A protein surface that mixes exposed hydrophobic side chains with asparagines, charged groups and bare backbone poses an awkward chemical problem. A binder has to cover the greasy parts without stranding the polar groups beside them, which lose their water as the interface closes. This site on a bacterial MoaD/ThiS family protein posed that problem to an 80-residue minibinder.

Target sequence: MNIAVEIAFSFKQKMDESYRNLDLPSDATVLEGLHLLADRFPVFRERVFDDTGSIRRNINALINGSNVQFREGLNTVLHAGDRLTVLPPVGGG

Starting binder: SEEEEEEEIERILYRSYNRLMRQLVIFYNLGLLDEFGIKPEEIKFSEFSKFESYEEEEKFFEKRLNKLKEIIKKVKKKLQ

A model of the two together, with the target as the first chain:
């Protein structure tokens, strides 16, 4: 299935434009989408995942503008035609 | 550097968003958004790919954060 991707703020300017569309297996979760983006784009991996390969605690992902905190968090299932928006994580500051 | 400044601004904006969203999720889980007629569309964030400049995207984000603050204030006032 194909997912549209929005990445907020300046770090999208360091990524090849191919990030805007992501092909995922049927029933893929948001977390699986984030992993695929990290596999393709080193700057995304650096900003979203820590050195252990785990997602940073303060990441926000939105489906069609709605934060996944209102649903199943990063385990929320994506559907064809969804738009995934990623806000860059920030440390506790 | 320009990158360090952009990251600092993003950190400030994102920290504000996270604080407000945490409170909105609490209100949502308590059923208060539904009770007071606040629809999910009012708290959505999207369209970040429409902006040609970082500055425009920041201003858009700030306006949306202020909208969330107003929603939270509205809910708190109704709980009085």
């Amino acid at each position: 299935m194909n997912i549209a991707v929005e990445i907020a703020f300046s770090f999208k300017q360091k990524m090849d434009e191919s990030y805007r569309n992501l092909d995922l297996p049927s029933d893929a979760t948001v977390l699986e989408g984030l992993h695929l983006l990290a596999d393709r784009f080193p700057v995304f991996r650096e900003r979203v995942f820590d050195d252990t390969g785990s997602i940073r605690r303060n990441i926000n992902a939105l489906i069609n503008g709605s934060n996944v905190q209102f649903r199943e968090g990063l385990n929320t299932v994506l559907h064809a035609g969804d738009r995934l928006t990623v806000l860059p994580p920030v440390g506790g500051g | 550097s320009e990158e360090e400044e952009e990251e600092e601004i993003e950190r400030i904006l994102y920290r504000s968003y996270n604080r407000l969203m945490r409170q909105l999720v609490i209100f949502y889980n308590l059923g208060l958004l539904d009770e007071f007629g606040i629809k999910p569309e009012e708290i959505k964030f999207s369209e970040f790919s429409k902006f040609e400049s970082y500055e425009e995207e920041e201003k858009f984000f700030e306006k949306r954060l202020n909208k969330l603050k107003e929603i939270i204030k509205k809910v708190k006032k109704k709980l009085q």

Every structure and every shift in binding below was computed, and none was checked by experiment.

In the starting model, the binder's helix 1 ran past the target's F9, V90, L87 and F70. A binder loop reached the target's strands, and helix 3 met the loop carrying the target's F9. Each variant was built from the best binder so far, called the parent.

The first variant took on R11Y and Y14L in helix 1, and its predicted engagement with the target was enhanced. Y11 lay against the target's V90, as the arginine had. L14 kept the old tyrosine's contacts with the target's L87, P88 and V90 and also reached F9, while the binder's R15 settled onto V90. Fuller coverage of this hydrophobic patch may explain the gain, though neither mutation was isolated. This became the parent.

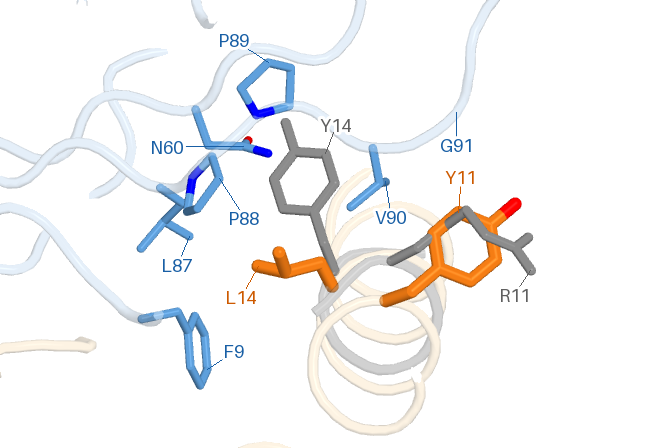
Y14L and R11Y, with old side chains in gray, new ones in orange and target residues, including F9, L87, P88 and V90, in blue. Throughout, dashed lines are the polar contacts of just the one model drawn; only those that persist from model to model count as bonds in the text.

Next came Y17F and N18H, and predicted affinity worsened sharply. In the parent, Y17 rested on the target's N60 and L87 and hydrogen-bonded to its N67, while the binder's N18 bonded to N60. The variant could not be placed reliably. Phenylalanine lacks the hydroxyl and histidine changes the bonding geometry, so both links to the target's asparagines may have suffered.

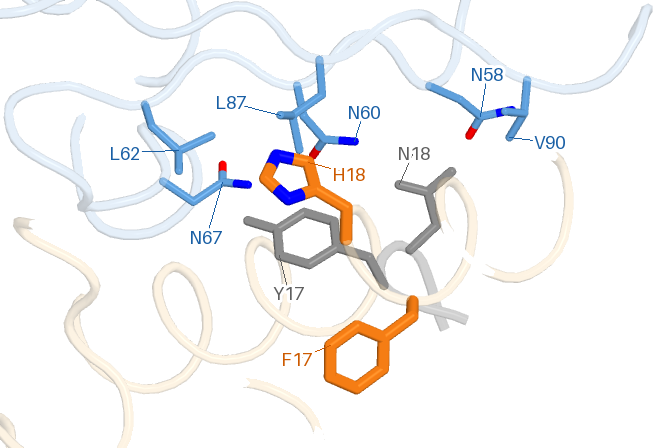
Y17F and N18H overlaid on the parent's pose, near target N60, N67 and L87.

Set against the parent, the Y11F and R15Q variant was far inferior in modelled binding. Both original side chains had touched the target's V90, and no dependable complex emerged once they were replaced. Phenylalanine should still suit a valine neighbor, so the old contacts did not explain so large a loss.

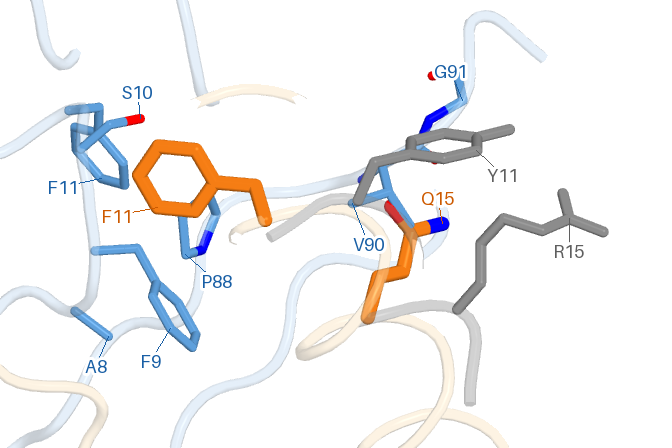
Y11F and R15Q overlaid on the parent's pose, near target F9, P88 and V90.

Y17Q with F48K sent predicted affinity steeply down. The binder's loop residue F48 had covered the target's E6, A8, T85 and L87, and Y17 had shared that leucine. The variant's position was uncertain, but trading two aromatic rings for an amide and a charge plausibly left the target's strands without a nonpolar partner.

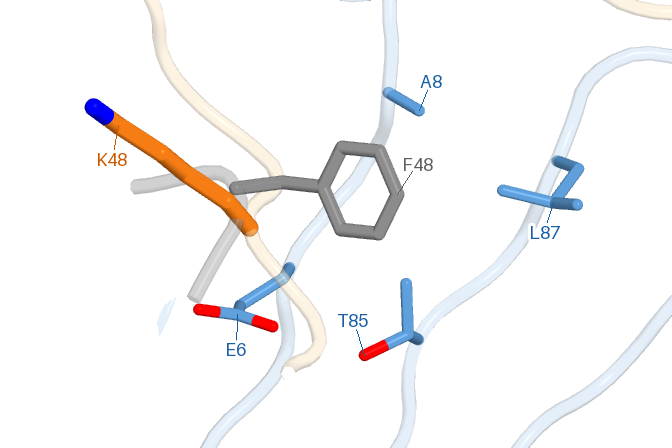
F48K overlaid on the parent's pose, with target E6, A8, T85 and L87.

With F45M and F61M in place, computed binding was about the same as for the parent, which was retained. Binder residue 45 bonded to the target's G65 backbone to backbone, something methionine did too. In helix 3, M61 kept the target's F9 but lost L87, while the binder's F48 picked up F9. A flexible hydrophobic side chain seemed an adequate substitute in this pairing.

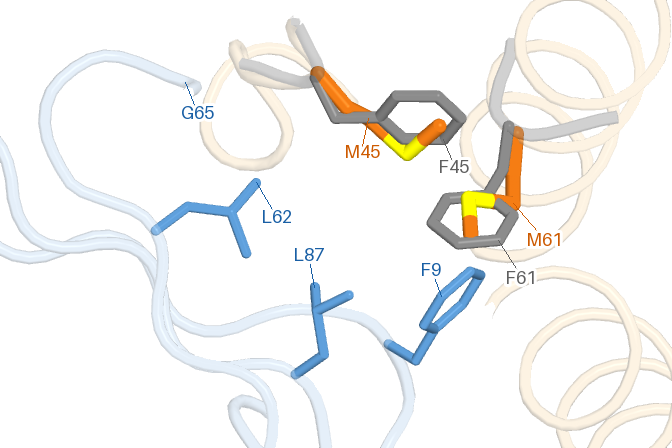
F45M and F61M with target F9, L62, G65 and L87.

Once the binder acquired E7L and E58L, it was expected to engage the target better. E7 in helix 1 had made no lasting contact, and L7 only grazed the target's S10. Position 58 in helix 3 touched the target's F9 before and after, but leucine probably suited that ring better than a carboxylate, which is costly to shield from water. The binder's F45 also gained the target's L62, and its E47 met the target's R83 while nearing the like-charged E6. Both mutations were carried forward.

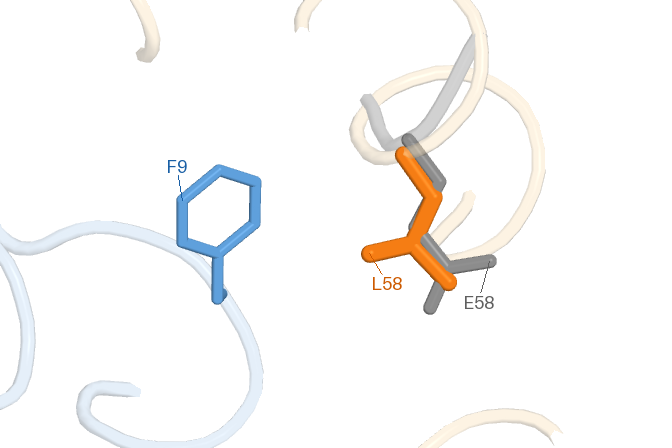
E58L beside target F9.

E10K and L24H followed, and predicted affinity was much worse. The binder's E10 had leaned on the target's F9 and hydrogen-bonded to both the side chain and backbone of S10. Farther along helix 1, L24 had touched the target's F70. No trustworthy pose was found. Lysine cannot accept hydrogen bonds as glutamate does, which offers one explanation, although the more polar histidine may have contributed.

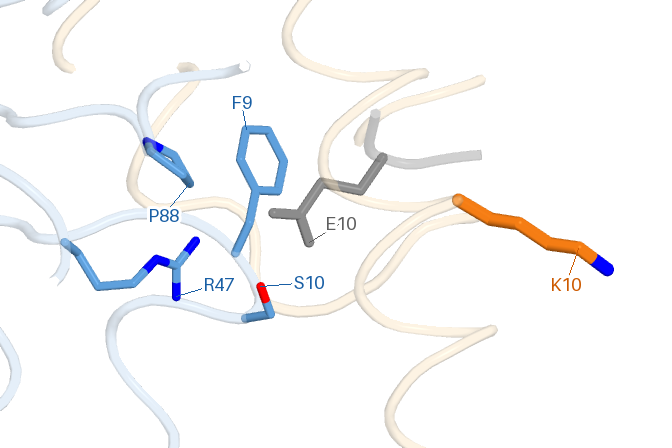
E10K overlaid on the parent's pose, with target F9, S10, R47 and P88.

Compared with the parent, K44Y plus E57D gave greatly inferior computed binding. The binder's K44 had lain along the target's G65 and S66. Its E57 had touched the target's A8 and F9, bonded to the F9 backbone and formed a salt bridge with K12. Aspartate keeps the charge but is one carbon shorter, perhaps too short for that arrangement. Without a credible model of the complex, the bulky tyrosine remained a suspect too.

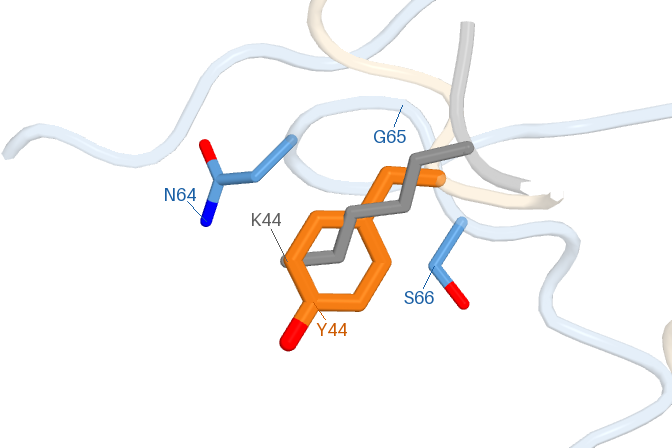
K44Y overlaid on the parent's pose, beside target N64, G65 and S66.

For F48H and E57W, the affinity prediction pointed far downward. H48 merely brushed the target's E6, giving up the phenylalanine's contacts with A8, F9, T85 and L87. W57 reached the target's F9 and L87 but made neither the backbone hydrogen bond nor the salt bridge. The binder's E10 and L14 also lost the target's F9, suggesting that the disturbance spread to helix 1.

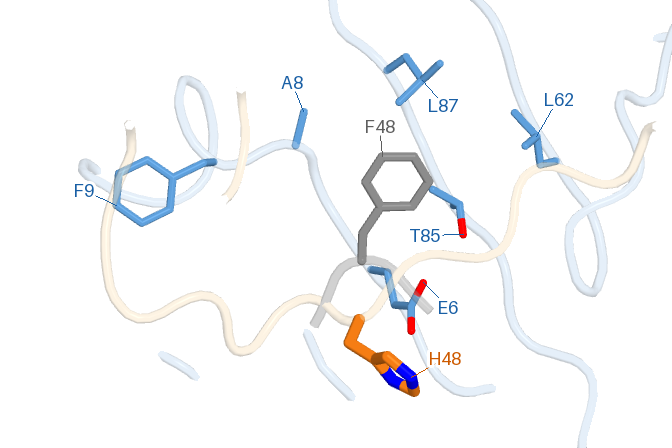
F48H among target E6, A8, F9, T85 and L87.

With Y17M and L58F, predicted binding was weaker than the parent's. M17 still touched the target's N60 and L87 but dropped the hydrogen bond to N67. F58 stayed on the target's F9, while the binder's F48 lost contact with that ring. Either the missing hydroxyl or crowding around the target's F9 could account for the decline.

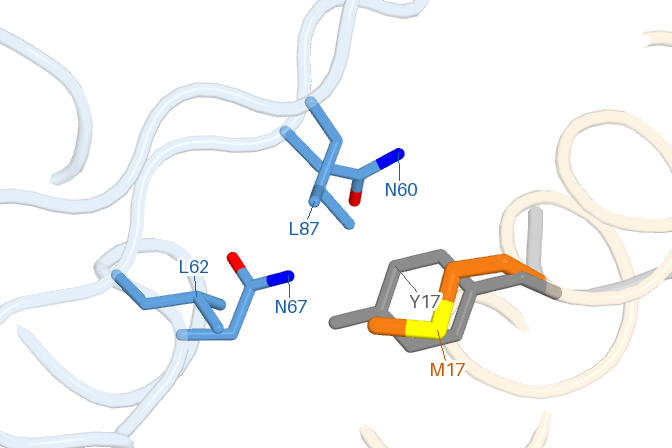
Y17M with target N60, L62, N67 and L87.

Giving the binder L24Y and L58E was predicted to impair engagement severely. Residue 24 still met the target's F70 and residue 58 its F9, though the binder's E47 withdrew from the target's E6 and R83. Those contacts explained little. Still, leucine at 58 had arrived in an improved variant and left in a poorer one, consistent with the target's F9 preferring a nonpolar neighbor there.

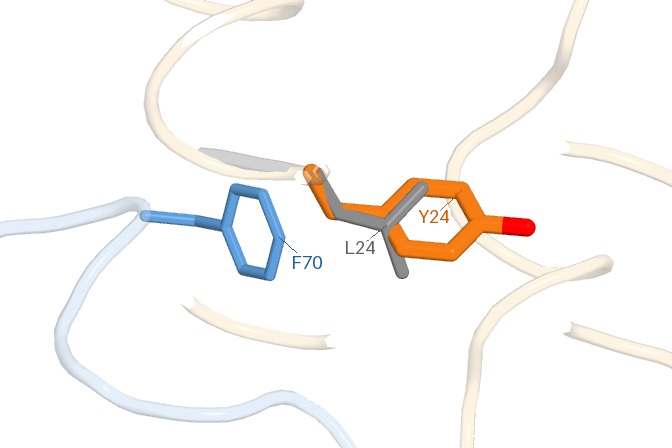
L24Y beside target F70.

Then came F45L and Y54E, with predicted affinity maintained. L45 preserved both the contact with the target's L62 and the backbone bond to G65. In helix 3, E54 kept the tyrosine's contacts with the target's F9 and S10 and added hydrogen bonds to the S10 backbone and Q13, while the binder's L14 slipped off F9. The new bonds may only have repaid the cost of losing a ring. The parent stayed.

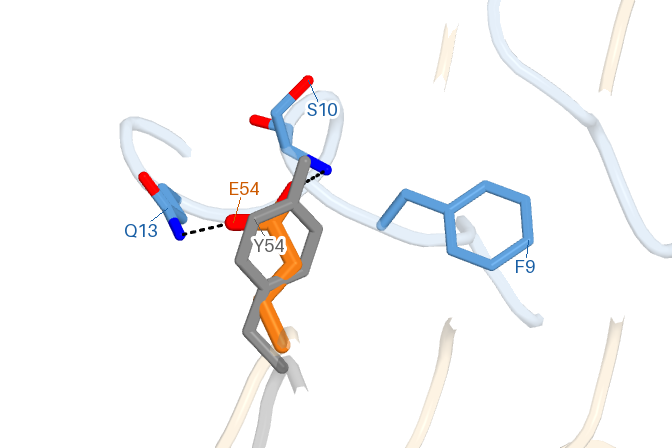
Y54E with target F9, S10 and Q13.

The V25W and F48H variant fell far short of the parent in modelled binding. The binder's V25 had fitted against the target's Q69 and F70, where tryptophan may have been too large, and histidine again replaced the ring covering the target's A8, F9, T85 and L87. The binding mode was unresolved. Each replacement of the binder's F48 had now accompanied a large loss, though always alongside another mutation.

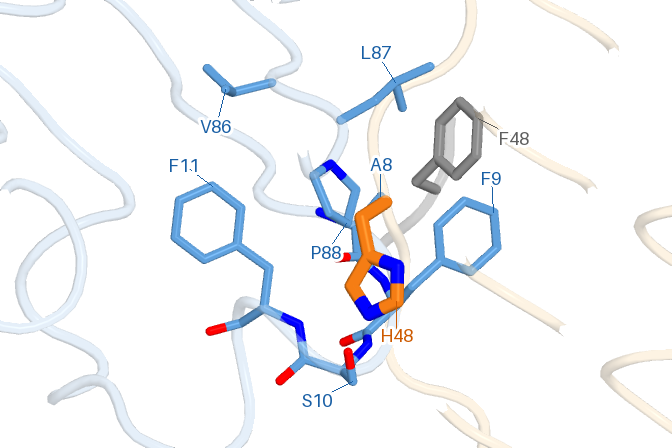
F48H overlaid on the parent's pose, near target A8, F9 and L87.

L14Y with L24A moved predicted affinity up. The restored tyrosine gave up leucine's contact with the target's F9, kept L87, P88 and V90, and hydrogen-bonded to the backbones of N58, N60 and L87 and the N60 side chain. A24 only skimmed the target's F70. Tyrosine seemed well suited to this spot, with a ring for the hydrophobic patch and a hydroxyl for its polar edge. It had lacked those bonds in the starting design, so its value probably depended on its surroundings, and the alanine may also have helped. This became the new parent.

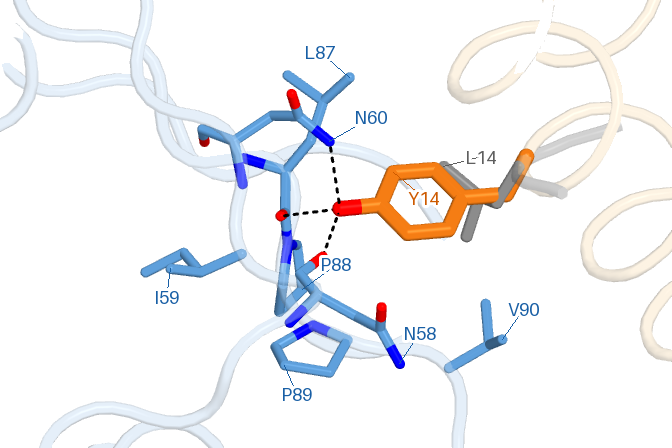
L14Y among target N58, N60, L87, P88 and V90.

Carrying E10W and Y14E, the binder was predicted to bind much more weakly than that parent. W10 spread over the target's F9, L87 and V90 and bonded to the P88 backbone, but lost the bond to S10. E14 shifted to the target's P89 and V90, abandoning the tyrosine's hydrogen-bond network. The new contacts apparently could not replace the old ones.

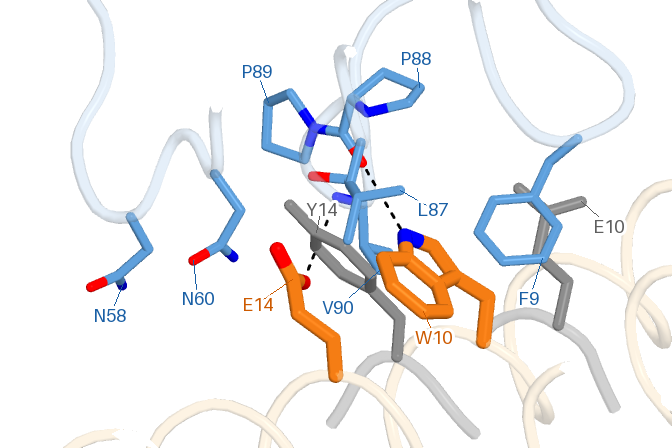
E10W and Y14E with target F9, N60, L87, P88, P89 and V90.

Adding E47P and Y54E to the parent was expected to impair engagement. Binder position 47 hardly reached the target's E6 in either form. E54 bonded to the target's S10 backbone, but this time lost F9 and made no bond to Q13. Since Y54E had been tolerated in another pairing, the cause may have been proline constraining the loop, or a poorer fit for glutamate in this parent.

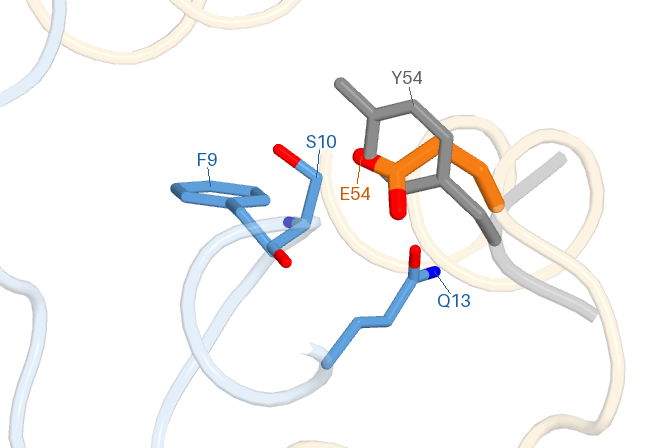
Y54E near target F9, S10 and Q13.

E10A and Y17I were tried together, and computed affinity worsened greatly. The parent's E10 had touched the target's F9 and V90 and bonded to S10, while its Y17 had spanned the target's N60, L87 and N67. The variant found no convincing placement. Neither new side chain can hydrogen-bond, so helix 1 probably lost polar anchoring as well as reach.

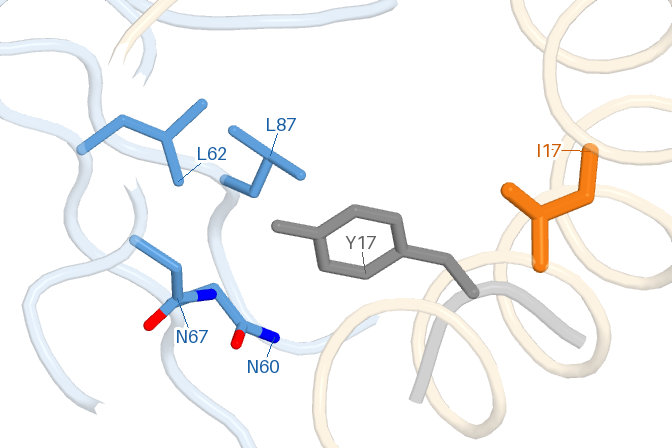
Y17I overlaid on the parent's pose, with target N60, L62, N67 and L87.

Weighed against the parent, Y14V with K44P was far inferior in predicted binding. V14 reached only the target's F9 and V90, with none of the tyrosine's hydrogen bonds. P44 kept the target's G65 but lost S66. Valine was probably too short to fill the tyrosine's place, and proline may have reshaped the loop.

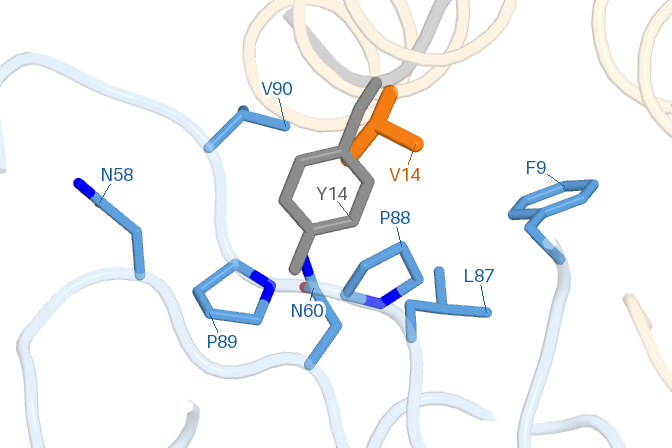
Y14V with target F9, N58, N60, L87 and V90.

The best design overall was the one produced by L14Y and L24A. It differed from the start by E7L, R11Y, L24A and E58L, had a confidently modelled interface, and was predicted to bind far better than the starting binder.

Final binder: SEEEEELEIEYILYRSYNRLMRQAVIFYNLGLLDEFGIKPEEIKFSEFSKFESYEEELKFFEKRLNKLKEIIKKVKKKLQ

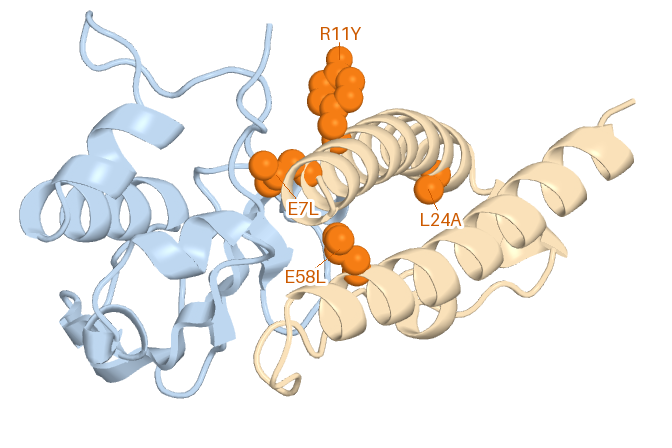
The final complex, with the target in pale blue, the binder in pale orange and the side chains changed from the start as orange spheres.

The predictions favored a binder that surrounded the target's F9 and L87 with nonpolar side chains: phenylalanine at 48, leucine at 58 and a hydrophobic residue at 61. Along helix 1 they favored tyrosine at 11 against the target's V90, and tyrosines at 14 and 17 that combined ring contacts with hydrogen bonds around the target's N60 and N67. The best design also kept N18 for the target's N60, and M21, V25, Y28 and I43 around the target's F70, where alanine sufficed at binder position 24. Glutamate was favored at 10 and 57, where it had polar partners in the target's S10 and K12. Binder position 45, which bonded through its backbone, accepted other hydrophobic residues.

Because mutations came in pairs, each preference remained an inference. With that caveat, the predictions argued against polar replacements at 48, removing the tyrosine at 17, valine or glutamate at 14, a charge at 58, and exchanging either anchoring glutamate, even for a large ring that added hydrophobic contact.